# Side-chain substitutions in a minibinder directed at a DUF1292 protein

The target is a DUF1292 domain-containing protein from Bacteroidota. Its binding site is a face of β-strands rich in methionine and aromatic residues, bordered by loops and an acidic C-terminal tail.

Target sequence: MSTYADLAVGRYYLITENQGEELILVQPMMETSLAIFSILHDAGEEITYWRKKTDPIAEILEELSDEEALAYELMFDEDEADEDWEDD

Starting sequence of the 90-residue helical minibinder: SIDSVLRQLENFLKMQVFRFKRKYKDKKGTKEMEEAREKLKEKLHRIVMESFEWVLGDNAEKIDSVKEIKELKKRFMRIYYRAVKLLEQQ

All structures here are modeled, and every effect on binding is a prediction drawn from them rather than a measurement. Substitutions always refer to the binder. Each variant is built on and compared with the current lead, initially the starting design.

## p.Glu50Ser

Glu50, in helix 2, packs against and hydrogen-bonds to target Trp50. Its replacement by serine is likely a wash for predicted binding, and the lead is unchanged. Serine keeps both interactions, suggesting that a small polar group suffices here.

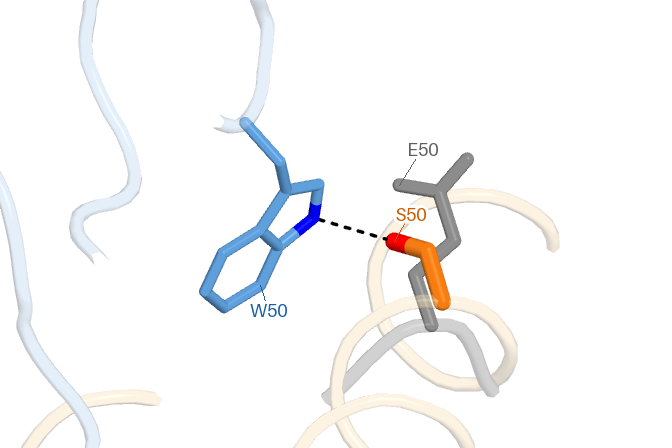
Close-up of p.Glu50Ser at target Trp50, with the old side chain in gray, the new one in orange and target residues in blue. Dashes in these pictures mark polar contacts in a single prediction; the text follows the consensus of the predictions, so the two can differ.

## p.Asp58His

Asp58, in helix 2, hydrogen-bonds to target Thr32 and Ser33, including the Ser33 backbone, and rests against Leu34. The histidine variant behaves in the model as a severely compromised binder and is set aside. It cannot be placed reliably on the target. A bulkier, largely neutral ring probably fails to replace the carboxylate as an acceptor for this loop's hydrogen bonds.

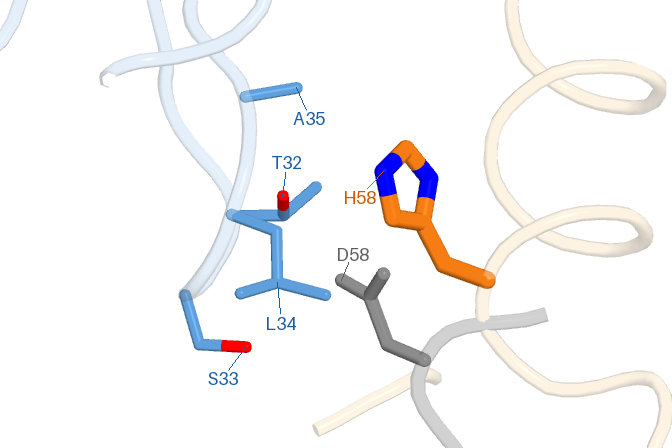
Close-up of p.Asp58His with target Thr32, Ser33, Leu34 and Ala35.

## p.Lys39Glu

Lys39, in helix 2, makes no persistent contact with the target. Reversing its charge appears inconsequential for predicted binding, and lysine stays. Glutamate also remains clear of the target, which presumably explains the tolerance.

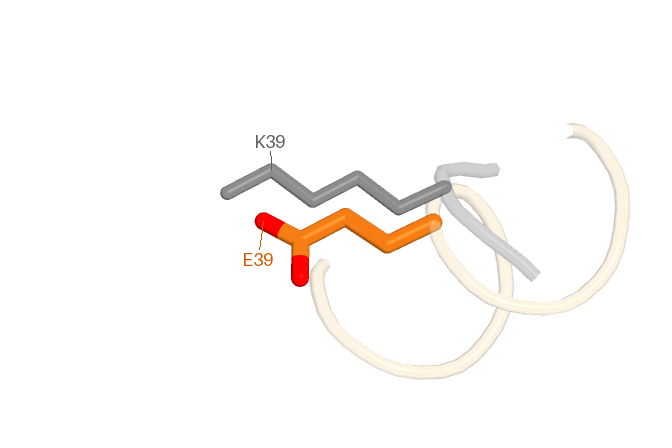
Close-up of p.Lys39Glu, with no target residue near enough to be drawn.

## p.Lys25Glu and p.Asp26Pro

Both positions lie in the loop after helix 1, where Lys25 forms a salt bridge with target Asp84 and Asp26 has no regular partner. Predicted binding is preserved under the pair, and the lead stands. Neither new residue holds a contact, so the lost bridge seems dispensable, as exposed ion pairs often are.

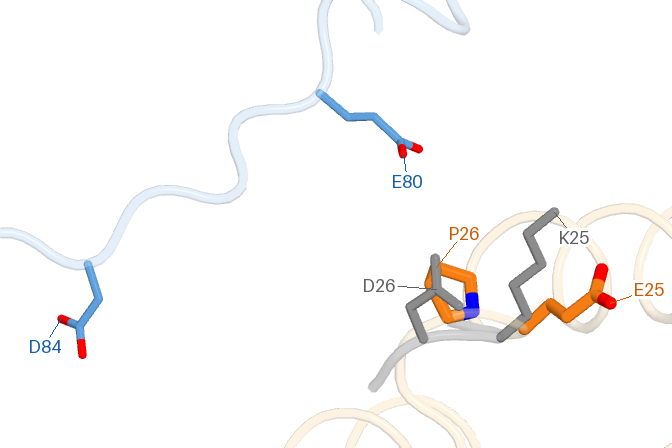
Close-up of p.Lys25Glu and p.Asp26Pro with target Glu80 and Asp84.

## p.Lys25Glu, p.Glu50Gln and p.Asp58Tyr

These substitutions alter the binder's contacts with target Asp84, Trp50 and the Thr32–Leu34 loop, respectively. The combination is likely a major setback for predicted binding and is discarded. No dependable bound arrangement emerges. Tyr58 is the main suspect, since histidine there also fares badly while positions 25 and 50 have tolerated change, but its effect is not isolated.

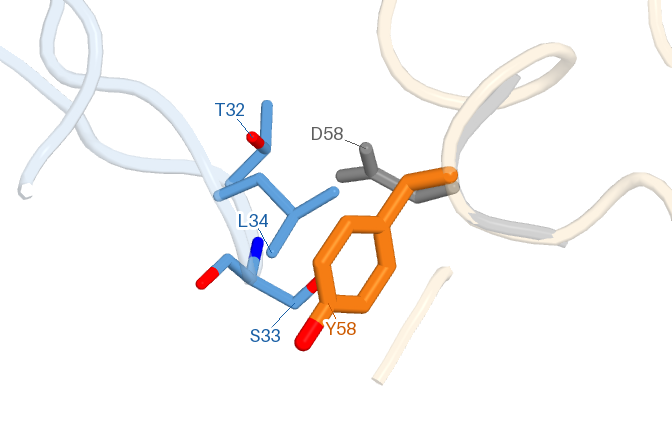
Close-up of p.Asp58Tyr, overlaid on the earlier design's pose, with target Thr32, Ser33 and Leu34.

## p.Gln8Glu

Gln8, in helix 1, lies against target Met30 and hydrogen-bonds to the backbone of Glu31. The glutamate variant is modeled as a weaker binder and is not retained.

Glu8 keeps the packing but loses the hydrogen bond, plausibly because a carboxylate lacks the amide's donor group and brings negative charge near target Glu31. Binder Met15 and Glu50 also lose their contacts. New ones, from Phe12 to target Ile39, Trp54 to Arg51 and Asp58 to the Leu34 backbone, evidently do not compensate.

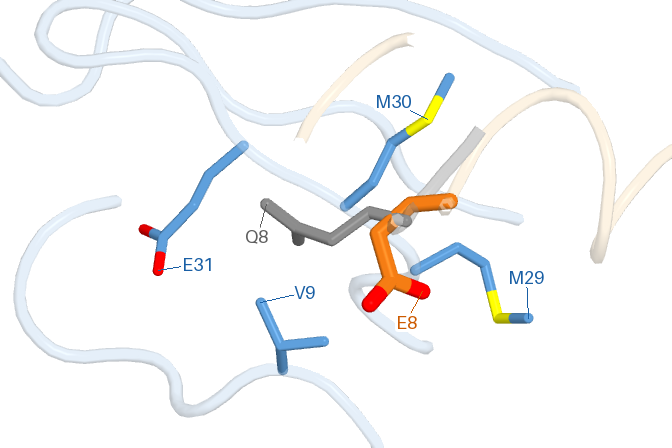
Close-up of p.Gln8Glu with target Val9, Met29, Met30 and Glu31.

## p.Arg19Lys and p.Lys43Leu

Arg19, in helix 1, forms a salt bridge with target Glu46, while Lys43, in helix 2, only grazes Glu46 and Thr48. The pair appears beneficial to predicted binding and enters the current lead. Lys19 preserves the bridge, and Leu43 just brushes Thr48. These small differences do not explain the gain, and neither substitution can be credited alone.

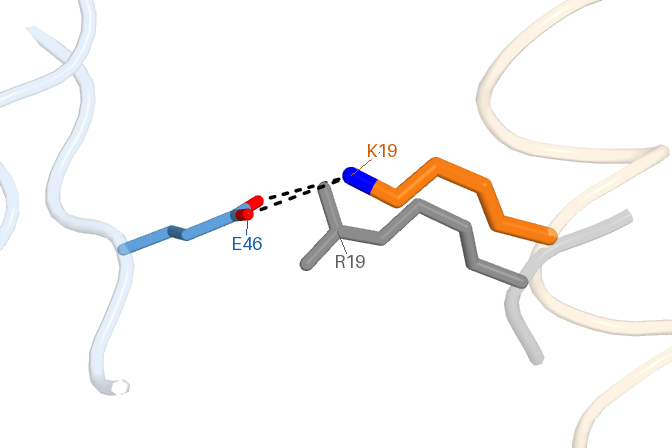
Close-up of p.Arg19Lys with target Glu46.

## p.Phe12Leu and p.Trp54Ile

Phe12, in helix 1, packs against target Met29 and Phe37, and Trp54, in helix 2, covers target Ala35, Trp50 and Lys52. Predicted binding is strongly impaired under the pair, which is rejected.

Leu12 keeps its partners. Ile54 touches Thr32 and Trp50 but no longer reaches Ala35 or Lys52, and binder Asp58 loses its bond to the Ser33 backbone. The smaller aliphatic side chains probably cover this face less completely than the rings, although their individual costs are unresolved.

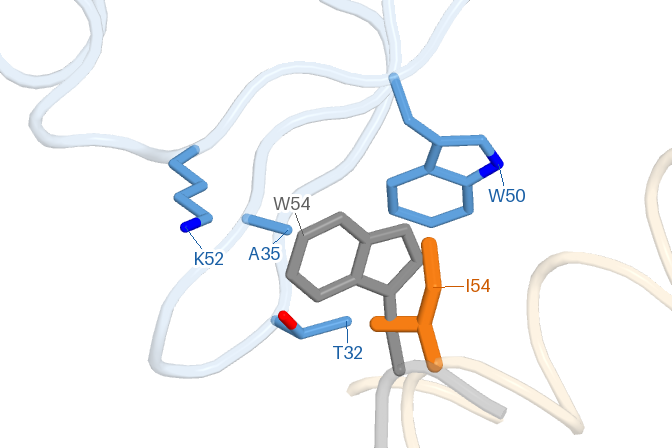
Close-up of p.Trp54Ile with target Thr32, Ala35, Trp50 and Lys52.

## p.Asp58Glu

Asp58 again supplies hydrogen bonds to target Thr32 and Ser33 and a contact with Leu34. Lengthening it by one methylene is likely an improvement in predicted binding, and Glu58 joins the current lead.

Glutamate gives up the bond to the Ser33 side chain, but bonds to Thr32 and the backbones of both Ser33 and Leu34, packing against the latter residues too. The extra reach seems to seat the carboxylate better in the loop, without the rigid bulk of histidine or tyrosine.

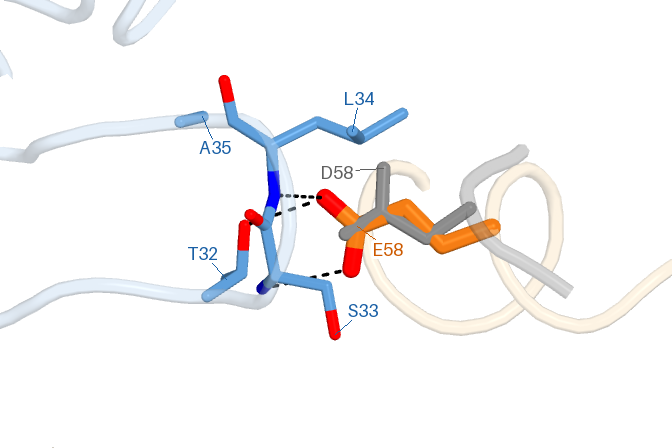
Close-up of p.Asp58Glu with target Thr32, Ser33, Leu34 and Ala35.

## p.Val5Ile and p.Glu50Ser

Val5, early in helix 1, rests on target Thr32, and Glu50 engages target Trp50. This variant behaves computationally as a poorer binder and is dropped. Ile5 adds contact with Met30, while Ser50 maintains the Trp50 interactions. Because serine alone is neutral in the starting design, isoleucine is the likelier cause, perhaps through crowding, though the contacts show no obvious defect.

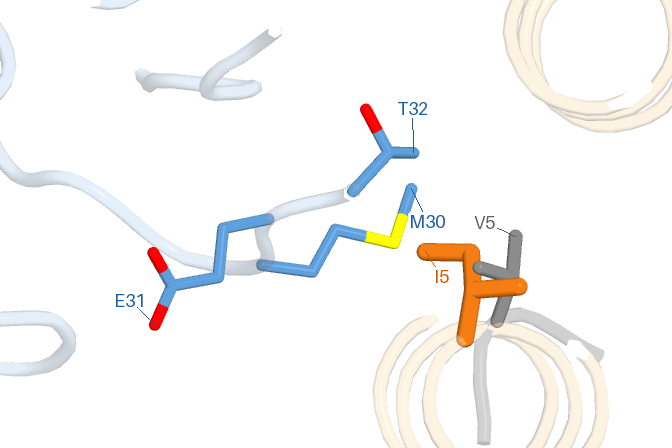
Close-up of p.Val5Ile with target Met30, Glu31 and Thr32.

## p.Lys23Glu and p.Glu58Asp

Lys23, in helix 1, has no stable partner, whereas Glu58 grips the target's Thr32–Leu34 loop. The pair appears highly detrimental to predicted binding, so the lead keeps both residues.

Asp58 returns to its original contacts, undoing the earlier gain. Glu23 sits at the edge of target Asp79, and binder Arg22 loses its salt bridge to Asp77. Repulsion from the acidic tail may account for the further decline.

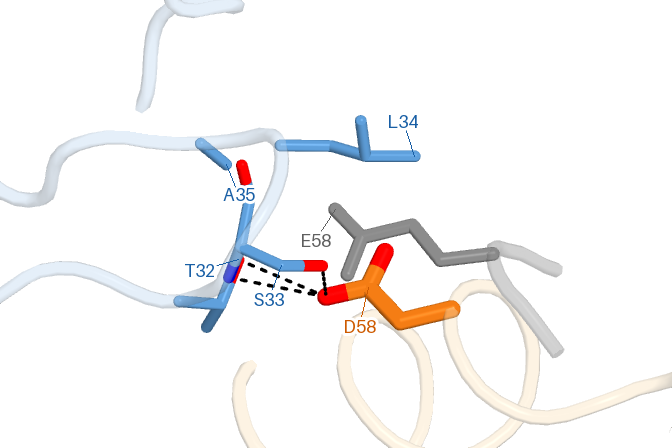
Close-up of p.Glu58Asp with target Thr32, Ser33, Leu34 and Ala35.

## p.Ser51Lys and p.Trp54Leu

Ser51 and Trp54, a turn apart in helix 2, both meet target Trp50, with Trp54 extending to Ala35 and Lys52. Modeled binding is severely impaired under these substitutions, and neither is kept. The complex has no well-defined geometry. Burying a long, charged side chain and removing the indole could each be responsible.

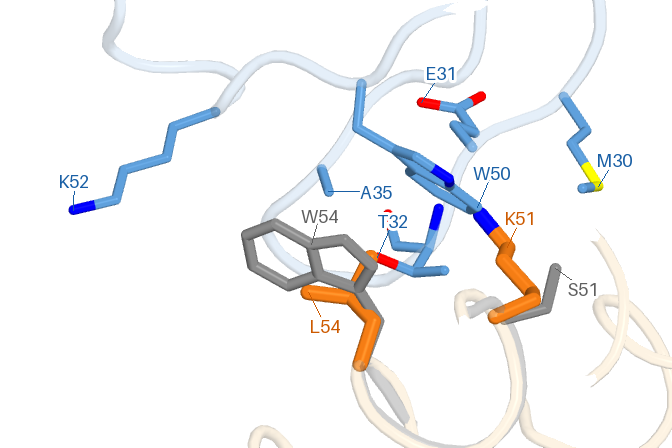
Close-up of p.Trp54Leu and p.Ser51Lys, overlaid on the earlier design's pose, with target Met30, Glu31, Thr32, Ala35, Trp50 and Lys52.

## p.Lys25Arg

In the current lead, loop residue Lys25 has no lasting target contact. Arginine is likely neutral for predicted binding and is not adopted. It skims target Glu83, while binder Arg22 gains a salt bridge to Glu80. Such shifting pairings suggest that this loop position contributes little.

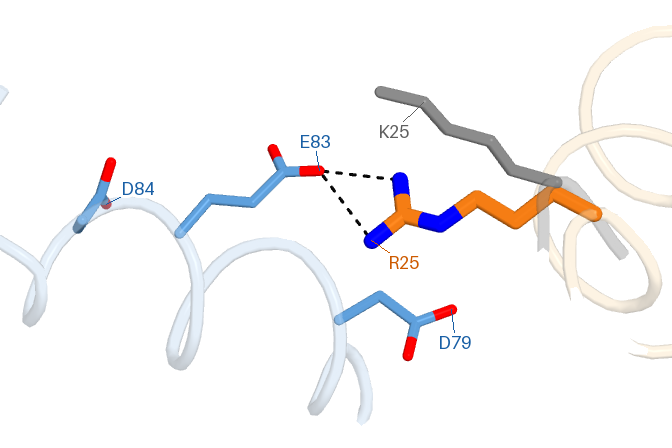
Close-up of p.Lys25Arg with target Asp79, Glu83 and Asp84.

## p.Met15Tyr, p.Lys23His and p.Ile47Ser

Met15, in helix 1, packs against target Met29, and Ile47, in helix 2, against target Phe37, while Lys23 is unengaged. The variant is predicted to be a much weaker binder and is discarded.

The binder shifts on the target. Tyr15 only grazes Met29 and Glu73, His23 brushes the tail, and Ser47 hydrogen-bonds to Thr48 instead of covering Phe37. Helix 2 finds other new contacts, but binder Val5 leaves Thr32, Arg22 leaves Asp77, and Glu50 loses its bond to Trp50. Weakened hydrophobic packing is a plausible cause, though no single substitution can be blamed.

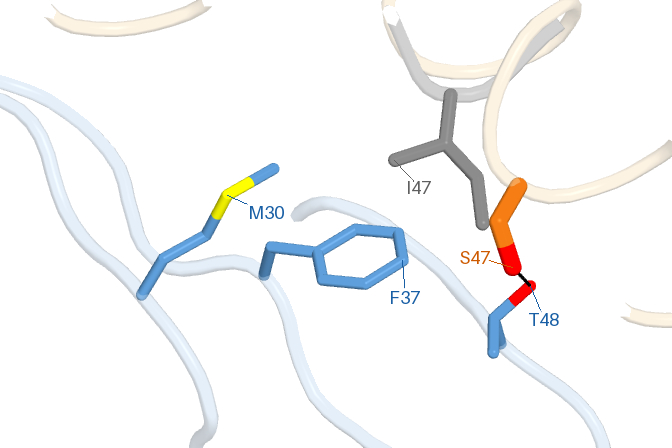
Close-up of p.Ile47Ser with target Met30, Phe37 and Thr48.

## p.Ser4Arg, p.Ser51Ala and p.Lys74Asp

Ser4 in helix 1 and Lys74 in helix 3 make no consistent target contact, and Ser51 lies against target Trp50. The set appears beneficial to modeled binding, and all three pass into the current lead.

Arg4 packs against target Glu31 and forms a salt bridge with it, despite the like charge of nearby Lys53. Ala51 touches Met30 as well as Trp50, while Asp74 stays out of contact. Binder Val5, Gln8 and Val55 gain packing against target Met30, Val9 and Thr32, respectively. Both the new ion pair and the removal of a hydroxyl from a nonpolar patch may help, but their effects are not separated.

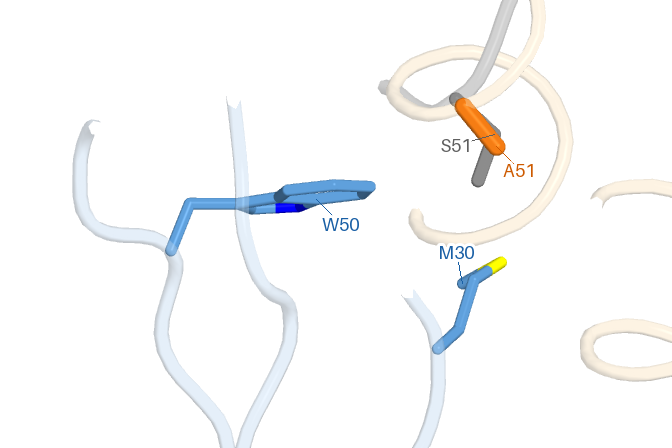
Close-up of p.Ser51Ala with target Met30 and Trp50.

## p.Phe12Gly and p.Met15Glu

Phe12 now spans target Met29, Phe37, Ile39 and Thr48, with Met15 beside it on Met29. Computed binding is greatly impaired under the pair, and the lead is unchanged. The model settles on no credible complex. Glycine presumably leaves a cavity and destabilizes helix 1, while glutamate places a charge against a nonpolar surface.

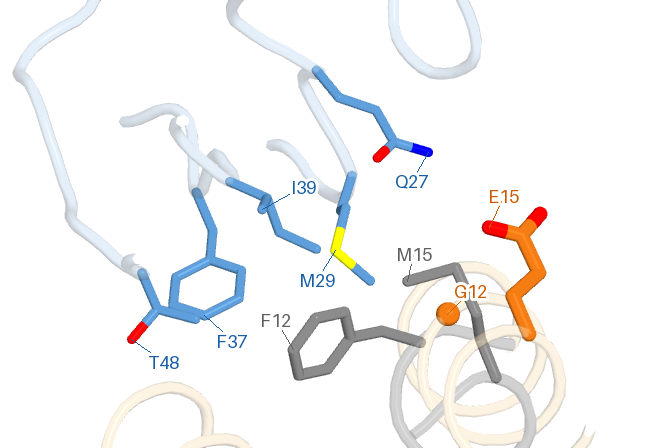
Close-up of p.Phe12Gly and p.Met15Glu with target Gln27, Met29, Phe37, Ile39 and Thr48.

## p.Arg4Leu, p.Ile47Leu and p.Ala51Ile

Arg4 pairs with target Glu31, Ile47 covers target Phe37, and Ala51 fits against target Met30 and Trp50. The combination is likely a large setback for predicted binding and is rejected. Its placement on the target is uncertain. Leu4 cannot form the salt bridge, Leu47 has a different shape, and Ile51 may overfill a tight space; any of these could contribute.

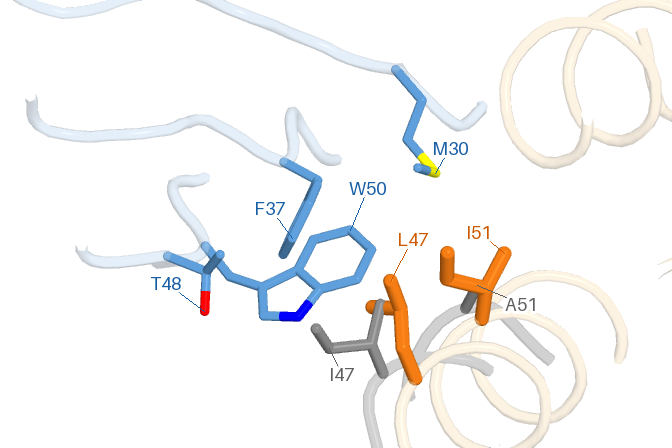
Close-up of p.Ile47Leu and p.Ala51Ile with target Met30, Phe37, Thr48 and Trp50.

## The resulting design

The best design carries p.Ser4Arg, p.Arg19Lys, p.Lys43Leu, p.Ser51Ala, p.Asp58Glu and p.Lys74Asp. It is predicted to bind far better than the starting design, with a confidently modeled interface.

Final sequence: SIDRVLRQLENFLKMQVFKFKRKYKDKKGTKEMEEAREKLKELLHRIVMEAFEWVLGENAEKIDSVKEIKELKDRFMRIYYRAVKLLEQQ

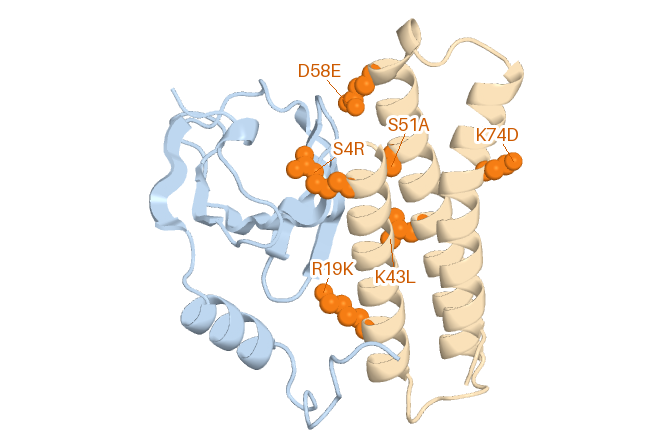
The whole final complex, with the target in pale blue, the binder in pale orange and side chains that differ from the start as orange spheres.

## What the target asks of a binder

The predictions favor hydrophobic cover of the target's strands, with aromatic Phe12 over Met29 and Phe37, and Trp54 over Ala35 and Trp50. Binder Val5, Leu9, Met15 and Ile47 complete this surface, and position 51 seems best kept small. These preferences rest mostly on combined substitutions.

The clearest evidence concerns the polar rim. The models prefer a carboxylate at binder position 58, glutamate over aspartate, for the target's Thr32–Leu34 loop, and glutamine over glutamate at position 8 for the Glu31 backbone. Basic side chains at binder positions 4, 19 and 22 complement target Glu31, Glu46 and Asp77, while positions 25, 39 and 50 tolerate some change.

The predictions argue against rings at position 58, bulk at 51, smaller replacements for Phe12 and Trp54, and charged or polar groups in the hydrophobic center. Negative charge is disfavored at position 8 and probably also at 23, where the binder approaches the acidic tail.